The binder covers a helical patch of the DUF4434 domain-containing protein from Photobacterium angustum, a surface that mixes charged, polar and hydrophobic side chains.

Target sequence: MATYTTKFTNKQVRRCCLTAFFLILLTSCKQKVDNHDLGVFYQPLNQDRDISLKQWKEFGEEISDIGIKNVVIQWTQYGNEAFGESHGWLAQRMEALQDDNIKLWVGLYSDPNYFREIHTNATEQKVYLTEYFNKLHKSYVQWKTWLRIHSNKVQGLYLPLELSDYDFKTPAQREQLANILKQQIKLYDEPLMISLYLSGQLPQS

The binder is a nanobody, which starts as: EVQLVESGGGVVQPGGSLRLSCVASRITDGLYLMAWYRQTPGNQRDWLATIPNVGANLYADSVKGRFTVSRDNAKNTVYLQMNSLRPEDTALYYCRDRGYDYWGQGTLVTVSS

Co-folded model of the target and the binder:
Amino acid sequence: MATYTTKFTNKQVRRCCLTAFFLILLTSCKQKVDNHDLGVFYQPLNQDRDISLKQWKEFGEEISDIGIKNVVIQWTQYGNEAFGESHGWLAQRMEALQDDNIKLWVGLYSDPNYFREIHTNATEQKVYLTEYFNKLHKSYVQWKTWLRIHSNKVQGLYLPLELSDYDFKTPAQREQLANILKQQIKLYDEPLMISLYLSGQLPQS
Amino acid sequence: EVQLVESGGGVVQPGGSLRLSCVASRITDGLYLMAWYRQTPGNQRDWLATIPNVGANLYADSVKGRFTVSRDNAKNTVYLQMNSLRPEDTALYYCRDRGYDYWGQGTLVTVSS
Repeated sequence: MATYTTKFTNKQVRRCCLTAFFLILLTSCKQKVDNHDLGVFYQPLNQDRDISLKQWKEFGEEISDIGIKNVVIQWTQYGNEAFGESHGWLAQRMEALQDDNIKLWVGLYSDPNYFREIHTNATEQKVYLTEYFNKLHKSYVQWKTWLRIHSNKVQGLYLPLELSDYDFKTPAQREQLANILKQQIKLYDEPLMISLYLSGQLPQS
Repeated sequence: EVQLVESGGGVVQPGGSLRLSCVASRITDGLYLMAWYRQTPGNQRDWLATIPNVGANLYADSVKGRFTVSRDNAKNTVYLQMNSLRPEDTALYYCRDRGYDYWGQGTLVTVSS
């Protein structure tokens, strides 16, 4: 059994990269992820407003030609930046990308300070995660009409938080996380995806 | 733009009770993620309670069982019911909108015999 540790660089995360990911789904219903489906993460930045719809459609064609079937929009809100919300430029890009066989995973609110805030004791984690999931749910409510309109092209939602054994070291922290997730997944009608990162620092049992 | 106004502070004997109010004005989306803090002179503001729009209310260990947070969404008001007050509860009490990250001006609570 190989133990796998992955480190991201900030520059690699800021660019649309072709990567193979193992997708982990959290749903209110049982669904399986086909690990043969390739996906790419797109991380919206304010400067991306300058990418024309023509260029964006060309990007969609290029990734489709090489077999990418899923695009994960990593967030639709980053801190206070909402990219015009469900009526703005990002929504238009997502609509343009919904061609043929490409499916979207729509990311919600993301906290720029997540990694600093999550690395703390169990009590502070509980408060922070409670606040984070409330902001995620508000983001979901803001996008709900758009999601319904585009439902045949949207595979699910991405919760832009990264769960790691480095930040959830104790059984109490992991149980607390599990309880919060169990409560939160009931609030969404769509399948949910999260990122899991294993550093190899904790026993697997 | 959003304005938070606390009220209900005052002087109370140990063991007594007070109910603080926080009225939000100029709010367009309603209340959804509100919290109470307190501050003594020379110290940082201490978190006391959070009342989220979805999920259970949260309390700091120092006030759990004695303080209760609640809301009236029709009035855009959050409450902090404080029971079994102790001298160490003497502080300036603030409400905070965690969604928009706004603070109120605070209301003073003094617990002394």

All structures and binding outcomes here are computed, not measured. Numbering is sequential along each chain, with no antibody scheme. Mutated residues belong to the binder, and the residues they touch belong to the target. Each mutant is compared with the parent, the best design so far.

What follows from Leu33 to Phe with Asn53 to Ser? Leu33, in CDR1, packs against Glu131, Asn134 and Lys135; Asn53, in CDR2, forms a backbone hydrogen bond with Asn134.

Result: The mutant is predicted to bind far worse, with no reliable pose. The ring may crowd leucine's site, but either mutation could be responsible.

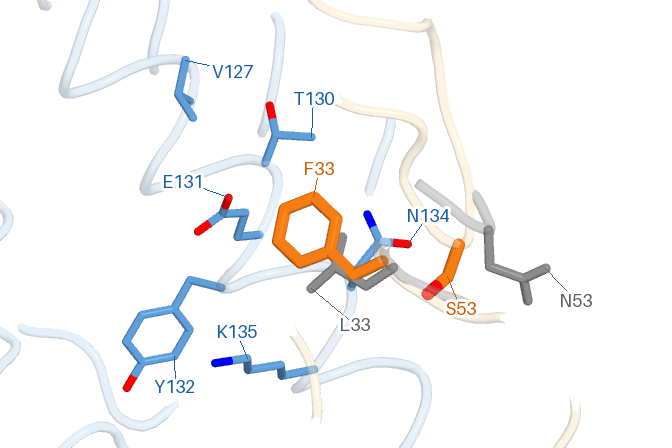
Leu33 to Phe and Asn53 to Ser on the parent's pose, with old side chains gray, new ones orange and target residues, including Glu131 and Asn134, blue. These views use one predicted model apiece and draw its polar contacts as dashes; only those that persist from model to model count as bonds in the text.

How does Leu33 to Ile fare alongside Arg98 to Lys? Arg98, in CDR3, packs against Glu131 and forms a salt bridge with it, while lying near the like-charged Lys135.

Result: Predicted affinity decreases sharply, and the binder's placement is uncertain. Preserving hydrophobicity and charge seems insufficient, so shape may matter too.

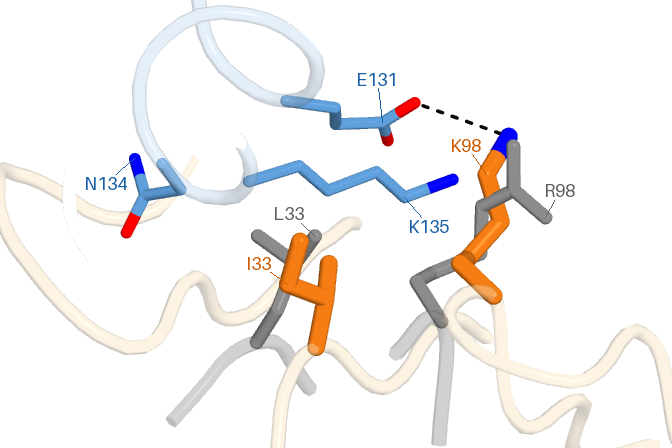
Leu33 to Ile and Arg98 to Lys beside target Glu131, Asn134 and Lys135.

What does Arg98 to Lys do alone to the pairing with Glu131?

Result: It ranks lower and lacks a dependable pose. Arginine's longer reach and broad guanidinium group probably suit the carboxylate better.

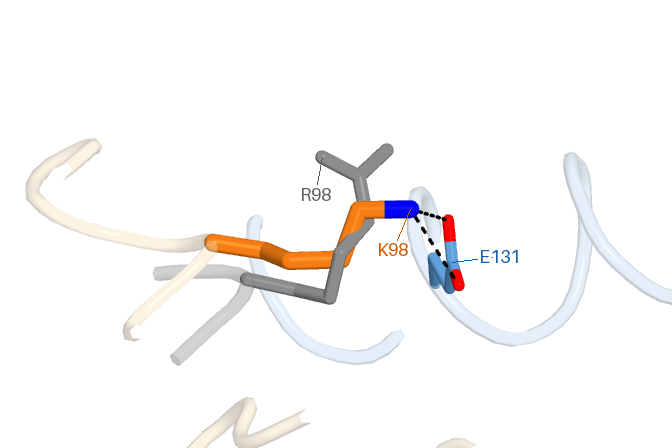
Arg98 to Lys beside target Glu131.

What happens with Asn53 to Val and Val54 to Ile? Both CDR2 residues make backbone hydrogen bonds with Asn134, and Val54 also contacts His137 and Leu187.

Result: Predicted affinity increases, and this mutant becomes the parent. Those contacts persist, binder Tyr32 gains hydrogen bonds to the backbone of target Asn134 and Lys135, and binder Arg98 loses its close approach to Lys135. Binder Asp29 loses its salt bridge to Lys138. Isoleucine may fill its hydrophobic site better, though neither mutation is tested alone.

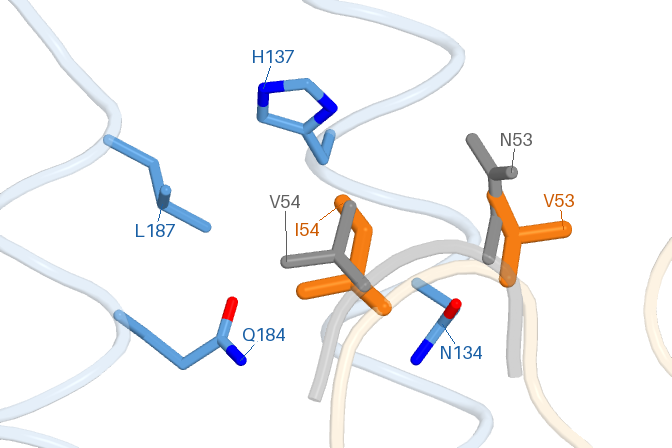
Asn53 to Val and Val54 to Ile near target Asn134, His137 and Leu187.

How does Leu33 to Ile with Arg98 to Thr compare? Both old residues touch Glu131 and Lys135.

Result: The pair underperforms in silico. Ile33 retains leucine's contacts, but Thr98 hardly reaches the target, and binder Tyr32 loses its new hydrogen bonds. The missing salt bridge to Glu131 is a plausible cause.

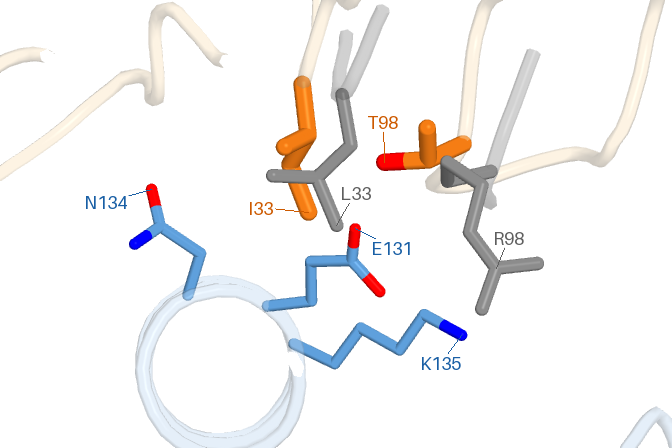
Leu33 to Ile and Arg98 to Thr near target Glu131 and Lys135.

What comes of Gly55 to Leu, at a CDR2 position with no consistent target contact?

Result: The mutation is expected to enhance affinity and is carried forward. Leu55 lies against Thr130, Ile180 and Gln183, while binder Tyr32 and Ile54 gain packing on Asn134. Leucine probably buries surface that glycine leaves uncovered.

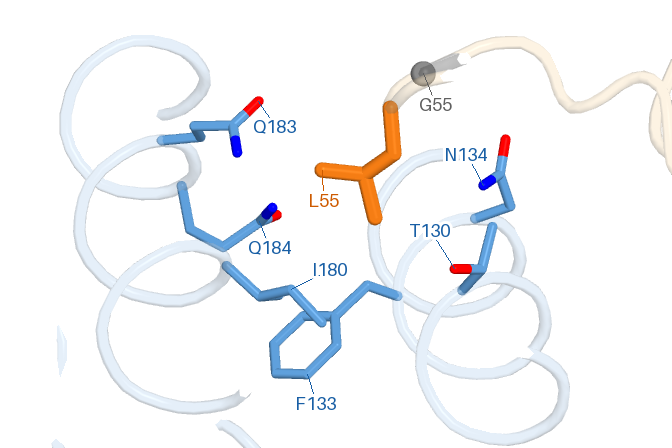
Gly55 to Leu among target Thr130, Ile180 and Gln183.

What about Leu33 to Pro with Arg98 to Val, replacing residues that both pack against Glu131?

Result: The mutant ranks far lower, and no convincing complex emerges. Valine cannot form the salt bridge, and proline may distort the backbone.

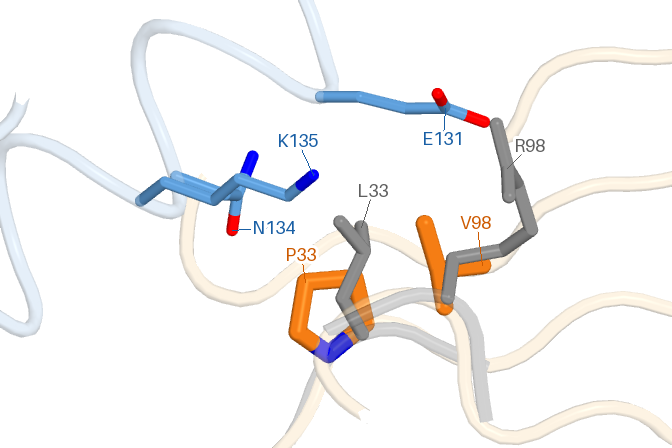
Leu33 to Pro and Arg98 to Val on the parent's pose, near target Glu131 and Lys135.

And if Leu33 to Pro accompanies Arg98 to Lys, leaving a positive residue where arginine meets Glu131?

Result: Predicted affinity again falls steeply, with the pose unresolved. Lysine already ranks lower alone in the starting design, so proline's share is unclear.

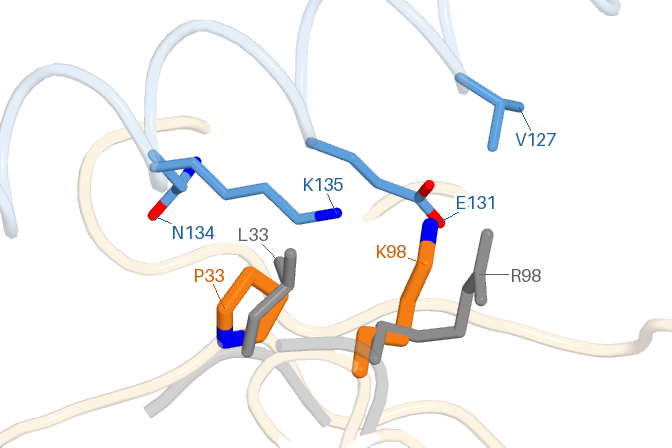
Leu33 to Pro and Arg98 to Lys on the parent's pose, near target Glu131 and Asn134.

What is the effect of Asp29 to Phe in CDR1? In this parent's model, Asp29 packs against Lys138 and again forms a salt bridge with it.

Result: The mutant is predicted to bind much worse and has no trustworthy pose. An uncharged ring likely makes a poor substitute for a carboxylate facing lysine.

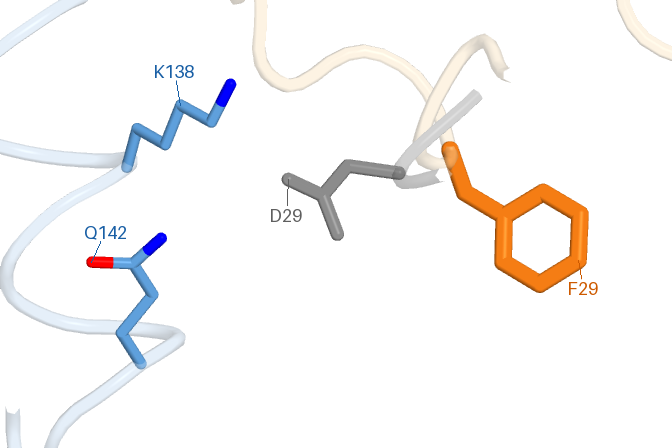
Asp29 to Phe on the parent's pose, near target Lys138 and Gln142.

Where do Leu33 to Met and Ile54 to Val leave the design? Leu33 rests on Glu131, Asn134 and Lys135, and Ile54 on Asn134, His137 and Leu187.

Result: It underperforms heavily in silico, without a credible pose. Valine is compatible with the starting pose, which casts suspicion on the flexible methionine without isolating it.

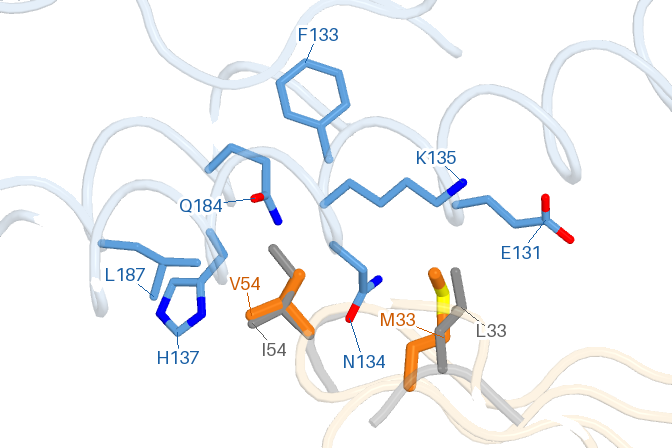
Leu33 to Met and Ile54 to Val near target Asn134, His137 and Leu187.

What do Val53 to Asn and Gly99 to Ile do together? Val53 has a backbone hydrogen bond with Asn134, while Gly99, in CDR3, only grazes Asn80 and Lys135.

Result: The mutant ranks higher and becomes the parent. Asn53 keeps the backbone bond, and Ile99 packs against Lys135 and Lys138, although binder Tyr32 loses its hydrogen bonds and its packing on Lys135. Covering the lysines' hydrocarbon stems may help, but the reversion could also contribute.

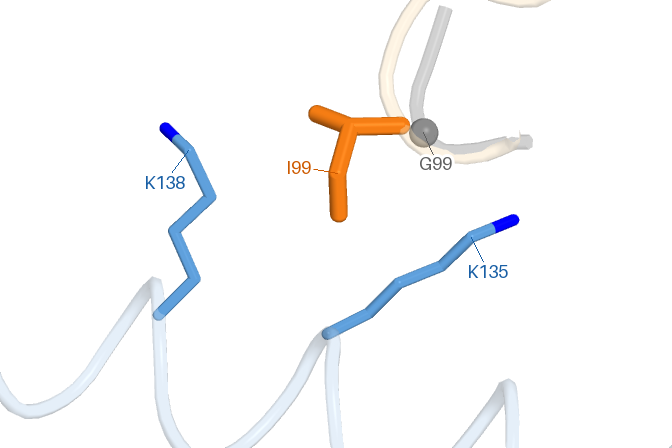
Gly99 to Ile beside target Lys135 and Lys138.

How do Ile54 to Tyr and Leu58 to Gln fare in CDR2? Ile54 now contacts Phe133, Asn134, His137 and Leu187; Leu58 covers Lys126, Val127 and Thr130.

Result: They are expected to reduce affinity greatly. Tyr54 trades the backbone bond with Asn134 for one with Gln183 and loses Phe133, while Gln58 hydrogen-bonds to Thr130 and loses Lys126. Binder Leu55 shifts from Ile180 and Gln183 to Gln184, and framework Trp47 leaves Val127. The new bonds apparently cannot offset the disturbed packing.

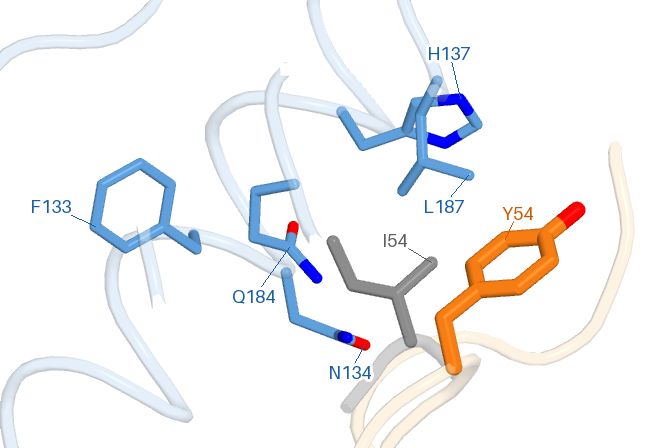
Ile54 to Tyr near target Phe133, His137 and Leu187.

What happens with Asp29 to His and Tyr32 to Arg? Both CDR1 residues meet Lys138, by salt bridge and packing respectively.

Result: This mutant ranks much lower, and its position on the target is uncertain. Removing an acid and adding a positive charge probably makes Lys138 an unfavorable neighbor.

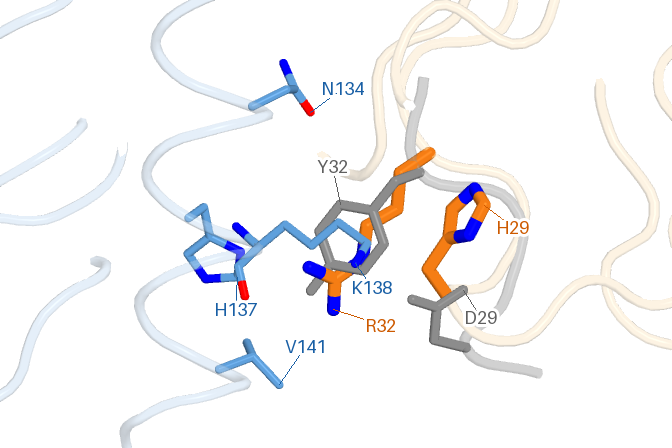
Asp29 to His and Tyr32 to Arg on the parent's pose, near target His137 and Lys138.

What does Leu55 to Gly do, given leucine's contacts with Thr130, Ile180 and Gln183?

Result: Predicted affinity decreases. Gly55 merely brushes Gln183, and binder Ile54 stops packing on Asn134. This supports the inference that leucine both covers surface and steadies its neighbor.

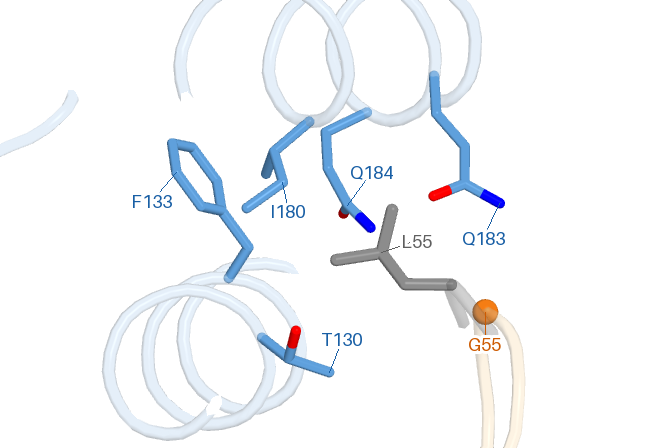
Leu55 to Gly near target Thr130, Ile180 and Gln183.

How does Leu33 to Val with Leu55 to Ile compare? The first leucine packs around Glu131 and Asn134, the second around Thr130 and Ile180.

Result: It is predicted to bind far worse, with no settled pose. Branching next to the backbone may fit poorly at either site.

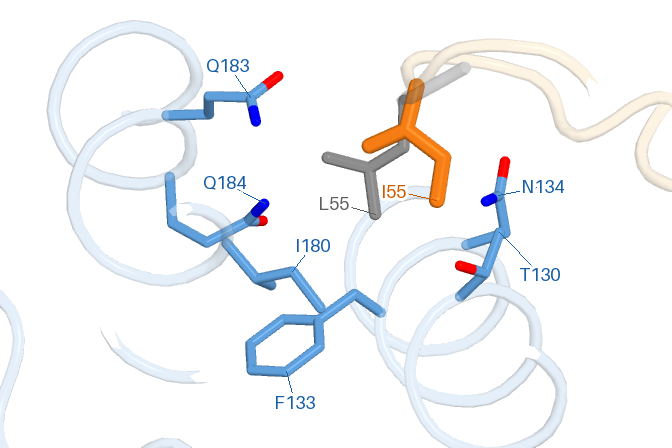
Leu55 to Ile on the parent's pose, near target Thr130, Ile180 and Gln183.

What about Thr50 to Ile, where the CDR2 threonine only skims Val127 and Glu131?

Result: It underperforms in silico. Ile50 is just as peripheral; binder Arg98 loses a backbone hydrogen bond with Lys135, and binder Tyr100 gains a hydrogen bond to Lys138. These contacts do not clearly explain the decline.

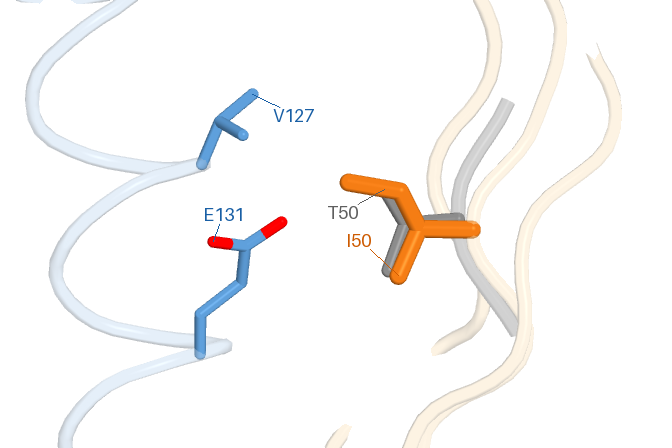
Thr50 to Ile near target Val127 and Glu131.

What follows from Ala56 to Val with Leu58 to Lys in CDR2? Ala56 scarcely meets Thr130, while Leu58 lies on Lys126, Val127 and Thr130.

Result: The pair is expected to reduce affinity severely and yields no reliable pose. Lys58 may be repelled by target Lys126, though crowding by Val56 is also possible.

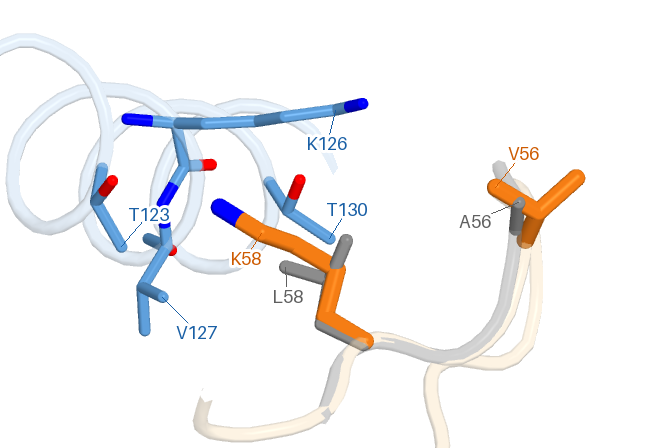
Ala56 to Val and Leu58 to Lys on the parent's pose, near target Lys126, Val127 and Thr130.

The best design carries Val54 to Ile, Gly55 to Leu and Gly99 to Ile, with Asn53 restored. It ranks far higher than the start, and its interface is predicted with confidence.

Final sequence: EVQLVESGGGVVQPGGSLRLSCVASRITDGLYLMAWYRQTPGNQRDWLATIPNILANLYADSVKGRFTVSRDNAKNTVYLQMNSLRPEDTALYYCRDRIYDYWGQGTLVTVSS

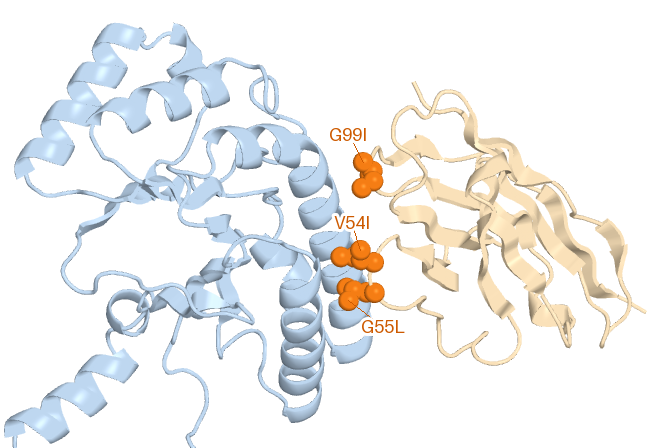
The final complex, with the target pale blue, the binder pale orange and side chains that differ from the start as orange spheres.

For this target, the predictions favor aliphatic packing supported by salt bridges. Binder Leu55, against target Thr130, Ile180 and Gln183, has the clearest support. Mutations made in pairs also point to Ile54 by Phe133, His137 and Leu187, Ile99 along Lys135 and Lys138, Leu33 across Glu131 and Asn134, and Leu58 over Val127. Binder positions 53 and 54 hold target Asn134 through backbone hydrogen bonds.

The favored charged partners are binder Arg98 for target Glu131 and binder Asp29 for target Lys138. The predictions argue against substituting either, even lysine for arginine, and against isoleucine at binder position 50. More tentatively, they discourage replacing Leu33, putting a large aromatic at position 54, or placing positive charges beside target Lys126 and Lys138.